Mutational analysis of a nanobody designed against FliT

The target was the flagellar protein FliT from Bacillaceae, possibly a single domain of it.

Target sequence: MSAVEDYYQTTVELIKLLENEQSNDRDGKIAGVEELLEKREGFMQGMKPPFSQEDQERGKQLVELEKKLARLLAVEKESIKRDIQTLQKKKQSQTKYHNPYDSLPTADGVFYDKRN

Starting nanobody, numbered sequentially rather than by an antibody scheme: QVQLQESGGGLVQAGGSLRLSCAASGSIDSINYYGWYRQAPGKEREQVAGIDSDGDTYYADSVKGRFTISRDNDTVYLQMNSLKPEDTAVYYCAAISLTKGPGVTFTSYWGQGTQVTVSS

All structures and binding effects described here were predicted by computation, and none was measured.

1. When K100Y was made in the binder's CDR3, predicted binding fell far below that of the reference (the best design so far, here the starting one). K100 had lain against target M44 and M47, where a helix gives way to a loop, and hydrogen-bonded to the backbone of both. The mutant could not be placed reliably on the target. A rigid ring probably could not replace a flexible chain whose amino tip can reach backbone carbonyls.

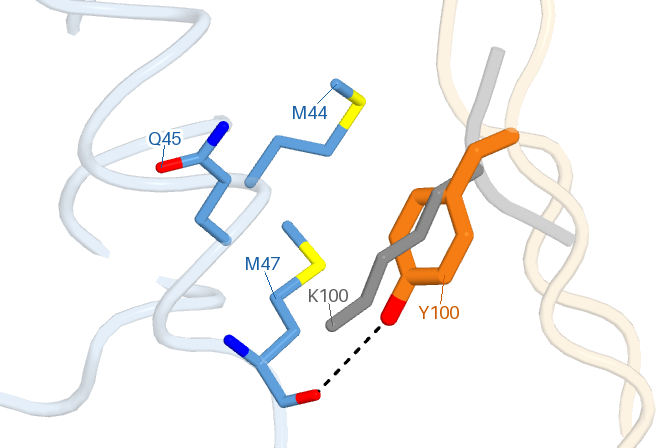
K100Y beside target M44, Q45 and M47, with the old side chain gray, the new one orange and target residues blue, as in all close-ups. Only one of the repeated predictions is pictured each time, with dashes for its possible hydrogen bonds; the text follows the consensus of the predictions, so the two can differ.

2. Binding by the D52W+L98W mutant was predicted to trail that of the reference by a wide margin. In the binder, D52 of CDR2 had rested against target P49, and L98 of CDR3 against target M47. With both replaced by tryptophan, no dependable arrangement of the complex emerged. Crowding against the target loop was a plausible cause, although this mutant could not show which mutation was responsible.

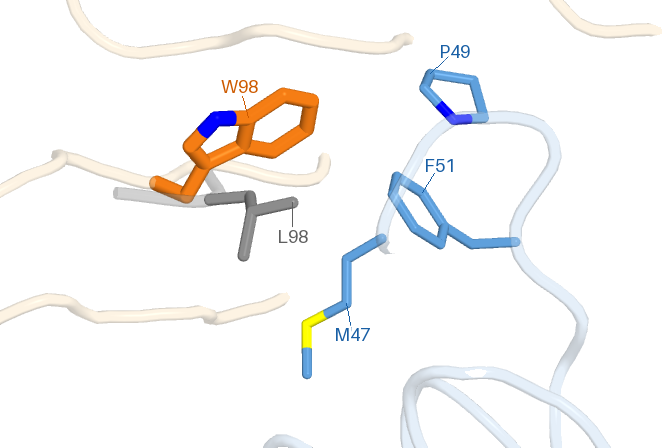
L98W near target M47, P49 and F51, with the mutant overlaid on the reference pose.

3. The binding verdict for P102R, in the binder's CDR3, was a predicted improvement. Proline and arginine both made a main-chain hydrogen bond to target R40, and arginine added no steady contact, so the contacts did not explain the gain. Removing proline's constraint on the backbone may have let CDR3 settle more comfortably. This mutant became the reference.

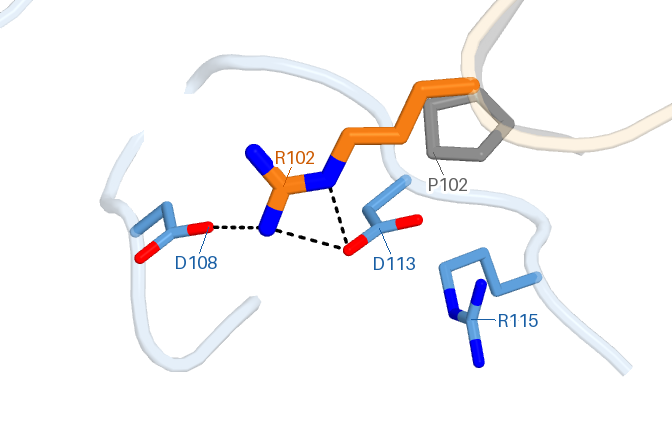
P102R with target D108, D113 and R115.

4. Computed against the new reference, K100F+F106Y was strongly negative for binding. Both mutations lay in CDR3, and the mutant's position on the target was left uncertain. Phenylalanine could not supply the hydrogen bonds from binder K100 to the backbone of target M44 and M47. Tyrosine added a hydroxyl to binder F106, whose ring had contacted target F51, D55, Q56 and G59. Either could have contributed to the loss.

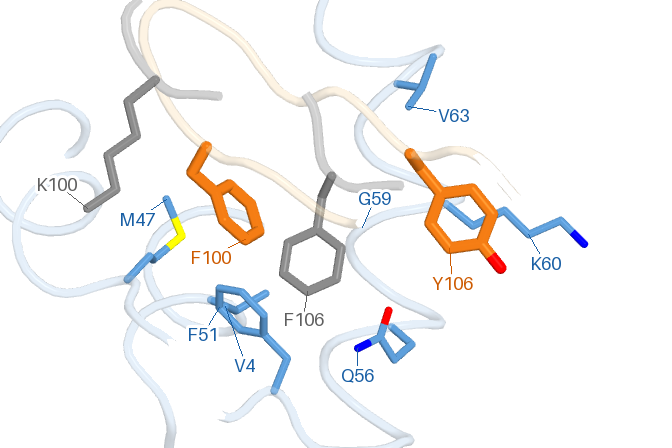
K100F+F106Y among target V4, M47, F51, Q56, G59, K60 and V63.

5. With K100P+V104I made in CDR3, predicted binding dropped steeply, and no credible docking was obtained. Binder V104 had nestled against target Y7, M44 and M47 while its main chain hydrogen-bonded to target Y7 and E66. Isoleucine added a carbon at that site, and proline both removed the lysine's bonding group and restricted the backbone. As lysine had been lost again, the mutant said little about isoleucine itself.

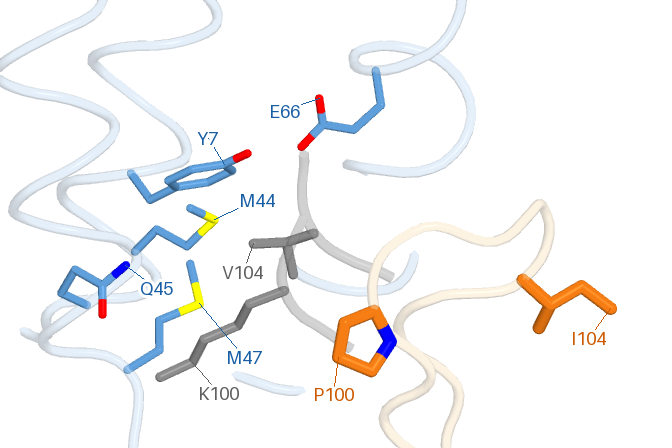
K100P+V104I near target Y7, M44, Q45, M47 and E66, superimposed on the reference pose.

6. Binding by the S108Y mutant was predicted to fall well short of the reference. Binder S108, late in CDR3, had touched and hydrogen-bonded to Q56 on a target helix. Its replacement left the binding mode unresolved. Tyrosine retains a hydroxyl but holds it much farther from the backbone, which suggested that this site needed a short polar side chain.

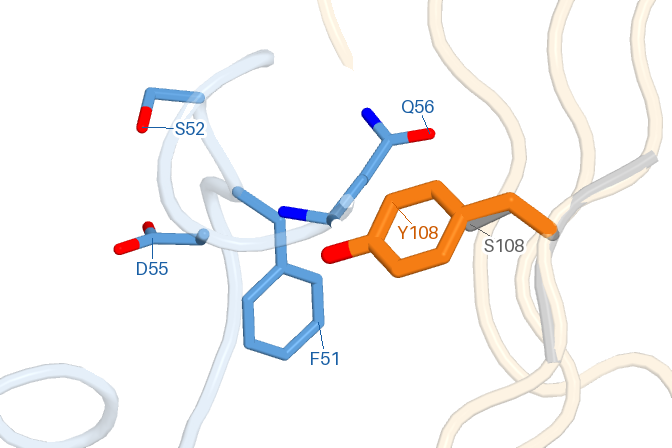
S108Y beside target F51, S52, D55 and Q56, with the mutant laid onto the reference pose.

7. For F106Y alone, the computed binding verdict was much worse. The binder's tyrosine still met target F51, Q56 and G59, but the contact with target D55 disappeared, and binder S108 no longer leaned on target Q56. A hydroxyl is costly to bury without a suitable partner and may have shifted the ring. This mutation was therefore damaging even without the K100F that had accompanied it in mutant 4.

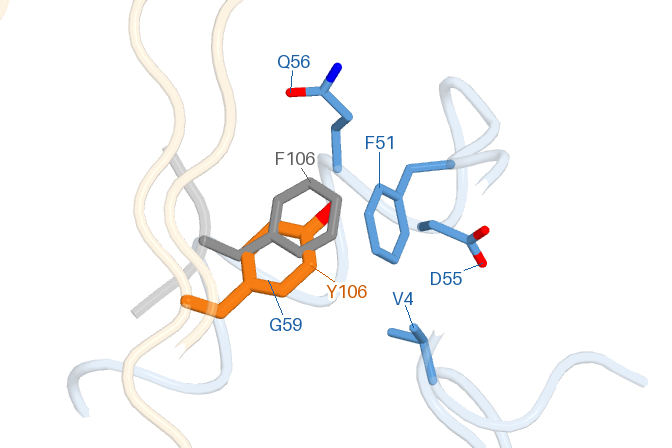
F106Y with target V4, F51, D55, Q56 and G59.

8. The computed comparison of R102K with the reference was essentially flat for binding. Lysine kept both the positive charge and the main-chain hydrogen bond from this CDR3 position to target R40. Arginine's guanidinium group thus appeared dispensable, as expected for a residue acting through its backbone. The reference retained R102.

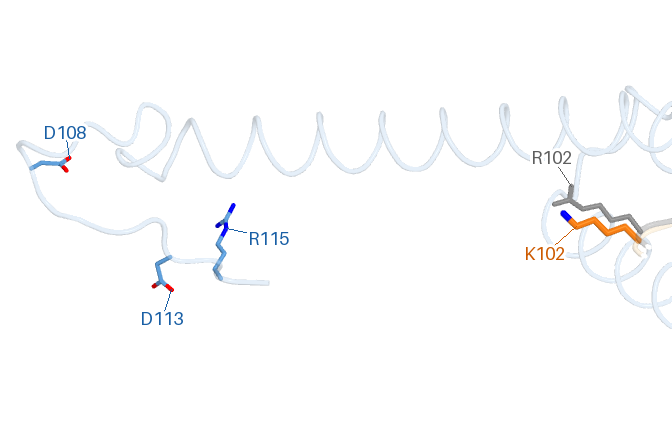
R102K with target D108, D113 and R115.

9. When Y33W+L98T was introduced, predicted binding went down sharply. Binder Y33, in CDR1, had covered target P49, P50 and F51, while binder L98 had contacted target M47 and F51. The mutant had no trustworthy placement. Tryptophan may have been too broad for the proline-rich loop, or threonine too short and polar for its hydrophobic neighbours, but the two effects could not be separated.

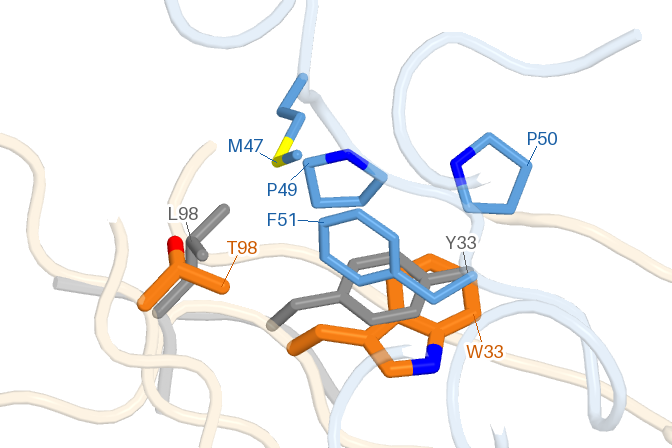
Y33W+L98T beside target M47, P49, P50 and F51.

10. Modelled binding by the V104Y mutant lagged far behind that of the reference, and the complex was poorly defined. The binder's valine had fitted among target Y7, M44 and M47. A much larger ring there would probably push CDR3 outward, endangering its main-chain hydrogen bonds to target Y7 and E66 as well as the hydrophobic fit.

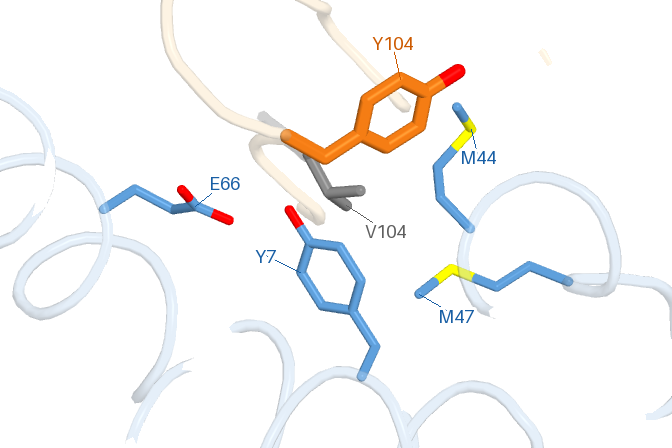
V104Y among target Y7, M44, M47 and E66.

11. The verdict on I96V, near the start of the binder's CDR3, was improved predicted binding. Valine, shorter by one carbon, preserved isoleucine's contacts with target F51 and Q56. Elsewhere, binder D52 regained a contact with target P49 that had been present in the starting design. The smaller hydrophobic side chain may have allowed closer seating against the target loop. The reference now carried I96V+P102R.

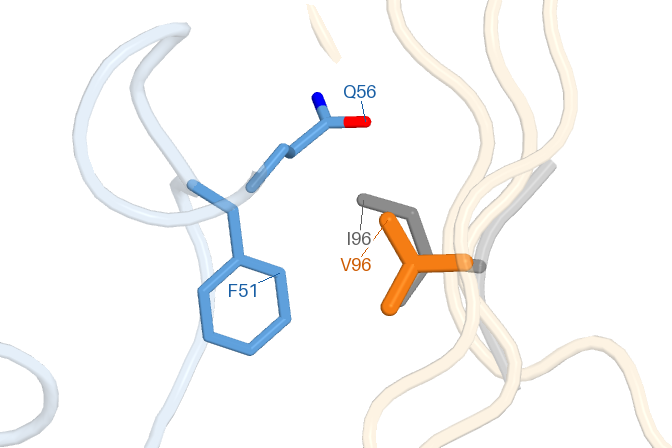
I96V next to target F51 and Q56.

12. Computed against this reference, D52W was heavily negative for binding. The small CDR2 aspartate had sat against target P49, whereas the tryptophan mutant found no well-supported orientation. There was probably too little room for an indole beside the loop. This mutation alone could have accounted for the outcome of mutant 2, leaving the effect of L98W unknown.

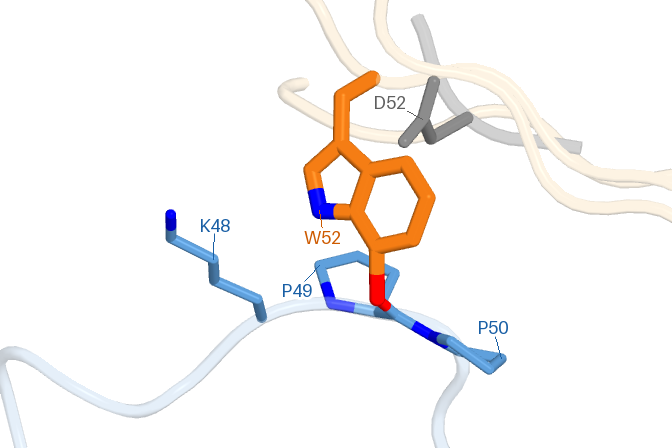
D52W near target K48, P49 and P50.

13. With D29S+F106W made in the binder, predicted binding went up. Position 29, in CDR1, had no persistent target contact before or after. At position 106, phenylalanine in this reference had touched target F51, Q56 and G59, and tryptophan extended the coverage to target V4 and D55. Binder Y33 gained a hydrogen bond to the backbone of target F51, and binder Y37 came against target Q53 and Q56. Contacts from binder V96 to target Q56 and from binder W110 to target Q53 were lost. The broader ring offered a plausible explanation, but neither mutation was tested alone. Both were carried forward.

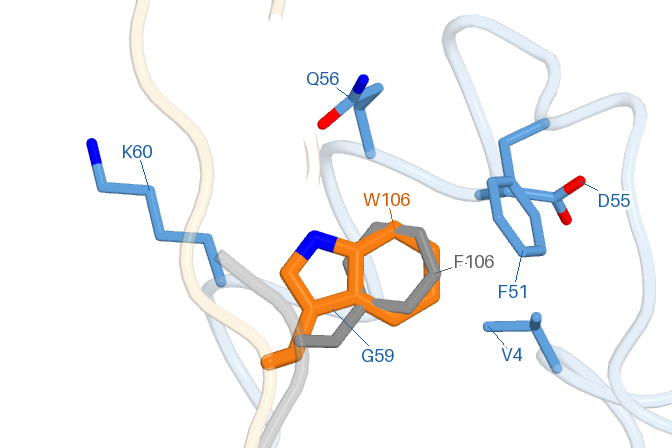
F106W with target V4, F51, D55, Q56, G59 and K60.

14. Binding by the A94N+K100W mutant was predicted to be far weaker than that of the reference. At the base of CDR3, alanine had only grazed target Q56, and asparagine hydrogen-bonded to it. Tryptophan, however, merely touched target M44, giving up the contact with target M47 and both of lysine's hydrogen bonds. Binder Y33 also lost its bond to target F51, and binder Y37 and D52 parted from target Q53 and P49, respectively. The result matched the other lysine replacements, although A94N may have contributed.

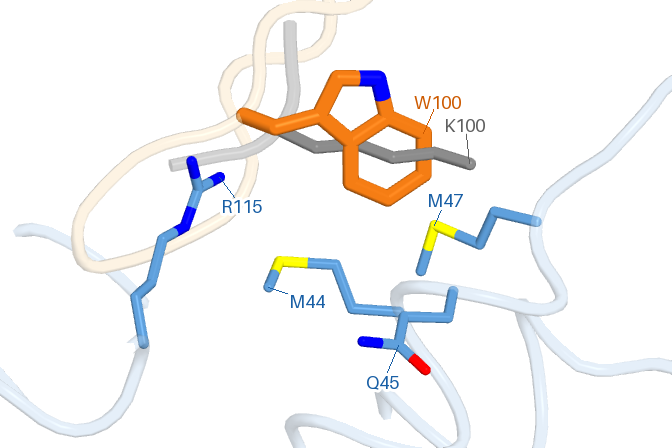
K100W beside target M44, Q45, M47 and R115.

15. For W106Y in CDR3, the predicted binding verdict was considerably worse. Tyrosine remained against target F51, Q56 and G59 and even hydrogen-bonded to Q56, but it no longer reached target V4 or D55. The hydrogen bonds from binder Y33 to target F51 and from binder R45 to target Q53 also disappeared, as did the contact of binder Y37 with Q53. Broad, largely nonpolar coverage seemed to matter more here than an added polar bond.

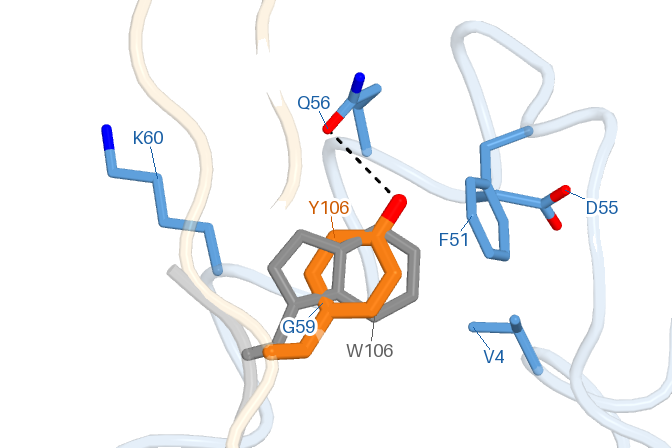
W106Y with target V4, F51, D55, Q56, G59 and K60.

16. Computed against the same reference, W106N was strongly unfavorable for binding, and the mutant could not be docked with any certainty. Asparagine is small and polar, and presumably could not span the target surface from V4 to F51 and G59 as tryptophan had. Together with the tyrosine mutants, this pointed to a need for a large hydrophobic ring without a hydroxyl.

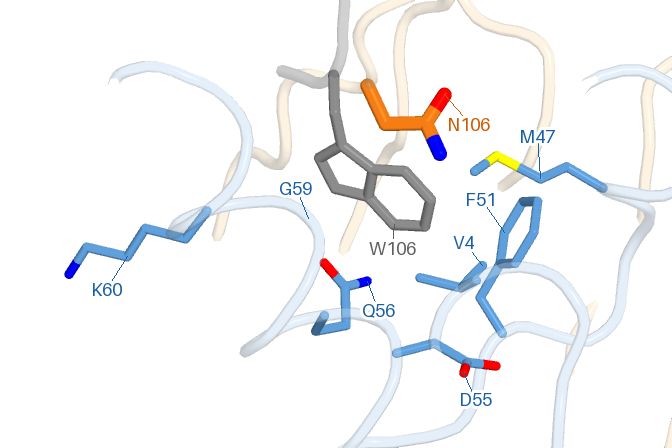
W106N among target V4, M47, F51, D55, Q56, G59 and K60, overlaid on the reference pose.

17. When R102Y was made in the binder, predicted binding stayed about level. The main-chain hydrogen bond to target R40 persisted. Since tyrosine, like lysine, served about as well as arginine, the gain in mutant 3 was more likely due to removing proline than to adding positive charge. R102 was kept.

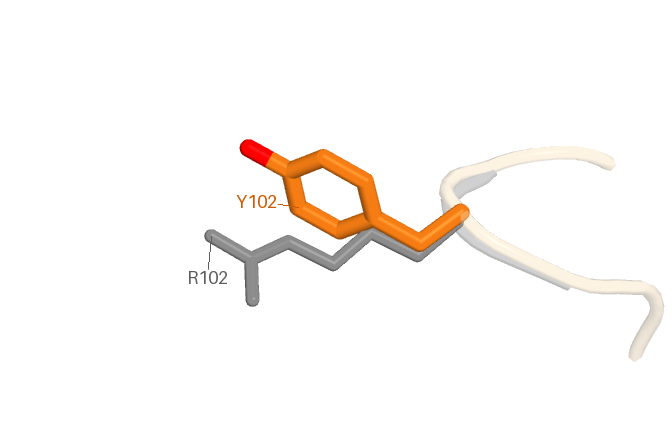
R102Y, with no target residue near enough to be drawn.

18. Binding by the L98P mutant was predicted to trail the reference substantially. Binder L98 had bridged target M47 and F51, and with proline no reliable complex was obtained. Proline has less reach and restricts the backbone, so it may have both uncovered these residues and distorted CDR3. Tryptophan and threonine had also fared badly here, though only alongside other mutations.

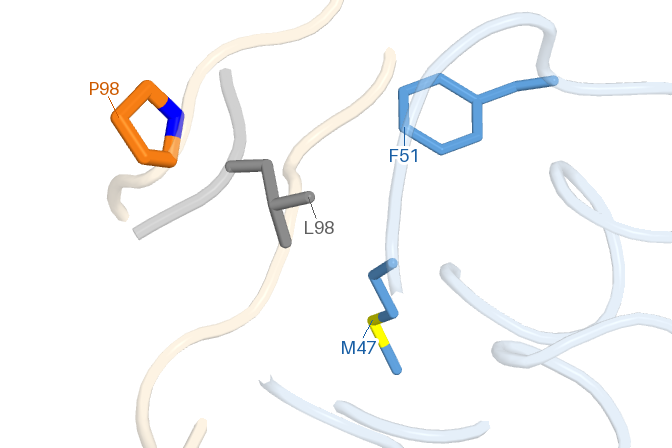
L98P near target M47 and F51, superimposed on the reference pose.

The best design overall was mutant 13, which differed from the start by D29S+I96V+P102R+F106W. Its predicted binding was far better than that of the starting nanobody, and its interface was modelled with confidence.

Final sequence: QVQLQESGGGLVQAGGSLRLSCAASGSISSINYYGWYRQAPGKEREQVAGIDSDGDTYYADSVKGRFTISRDNDTVYLQMNSLKPEDTAVYYCAAVSLTKGRGVTWTSYWGQGTQVTVSS

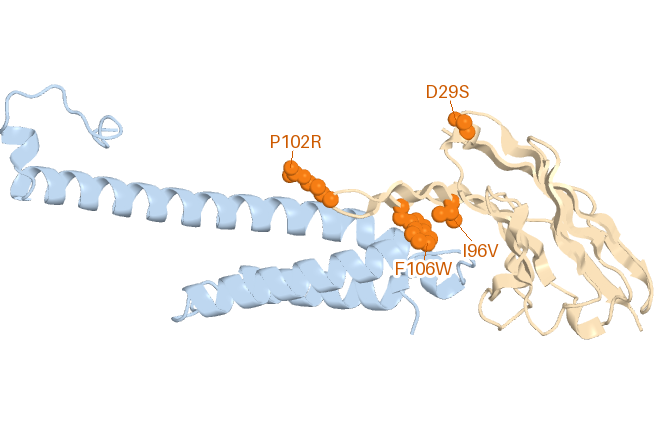
The whole final complex, with the target pale blue, the binder pale orange and side chains that differ from the start as orange spheres.

The predictions favored a binder that closely covered the target loop from M47 to F51 and its neighbouring helices. In CDR3, they favored lysine at 100 for the backbone of target M44 and M47, and compact hydrophobic residues around it: valine at 96 for target F51, leucine at 98 for target M47 and F51, and valine at 104 for target Y7, M44 and M47. Binder position 106 suited a large, mostly nonpolar ring, with tryptophan in the best design. Position 102 reached target R40 through its backbone and accepted arginine, lysine or tyrosine.

Binder Y33, D52 and Y58 lined the target's proline pair, while binder Y37 and S108 hydrogen-bonded to target Q56. Framework R45 and Q47 bonded to target Q53 and S52, and W110 lay against target Q56, though no framework position was varied. The closeness of binder E44 to the like-charged target E54 also went untested.

The predictions argued against replacing binder K100, against bulky aromatics at 52, 104 or 108, against tyrosine or asparagine at 106, and against proline at 98 or 102. New hydrogen bonds did not rescue mutants that gave up established hydrophobic contacts and bonds to the target backbone.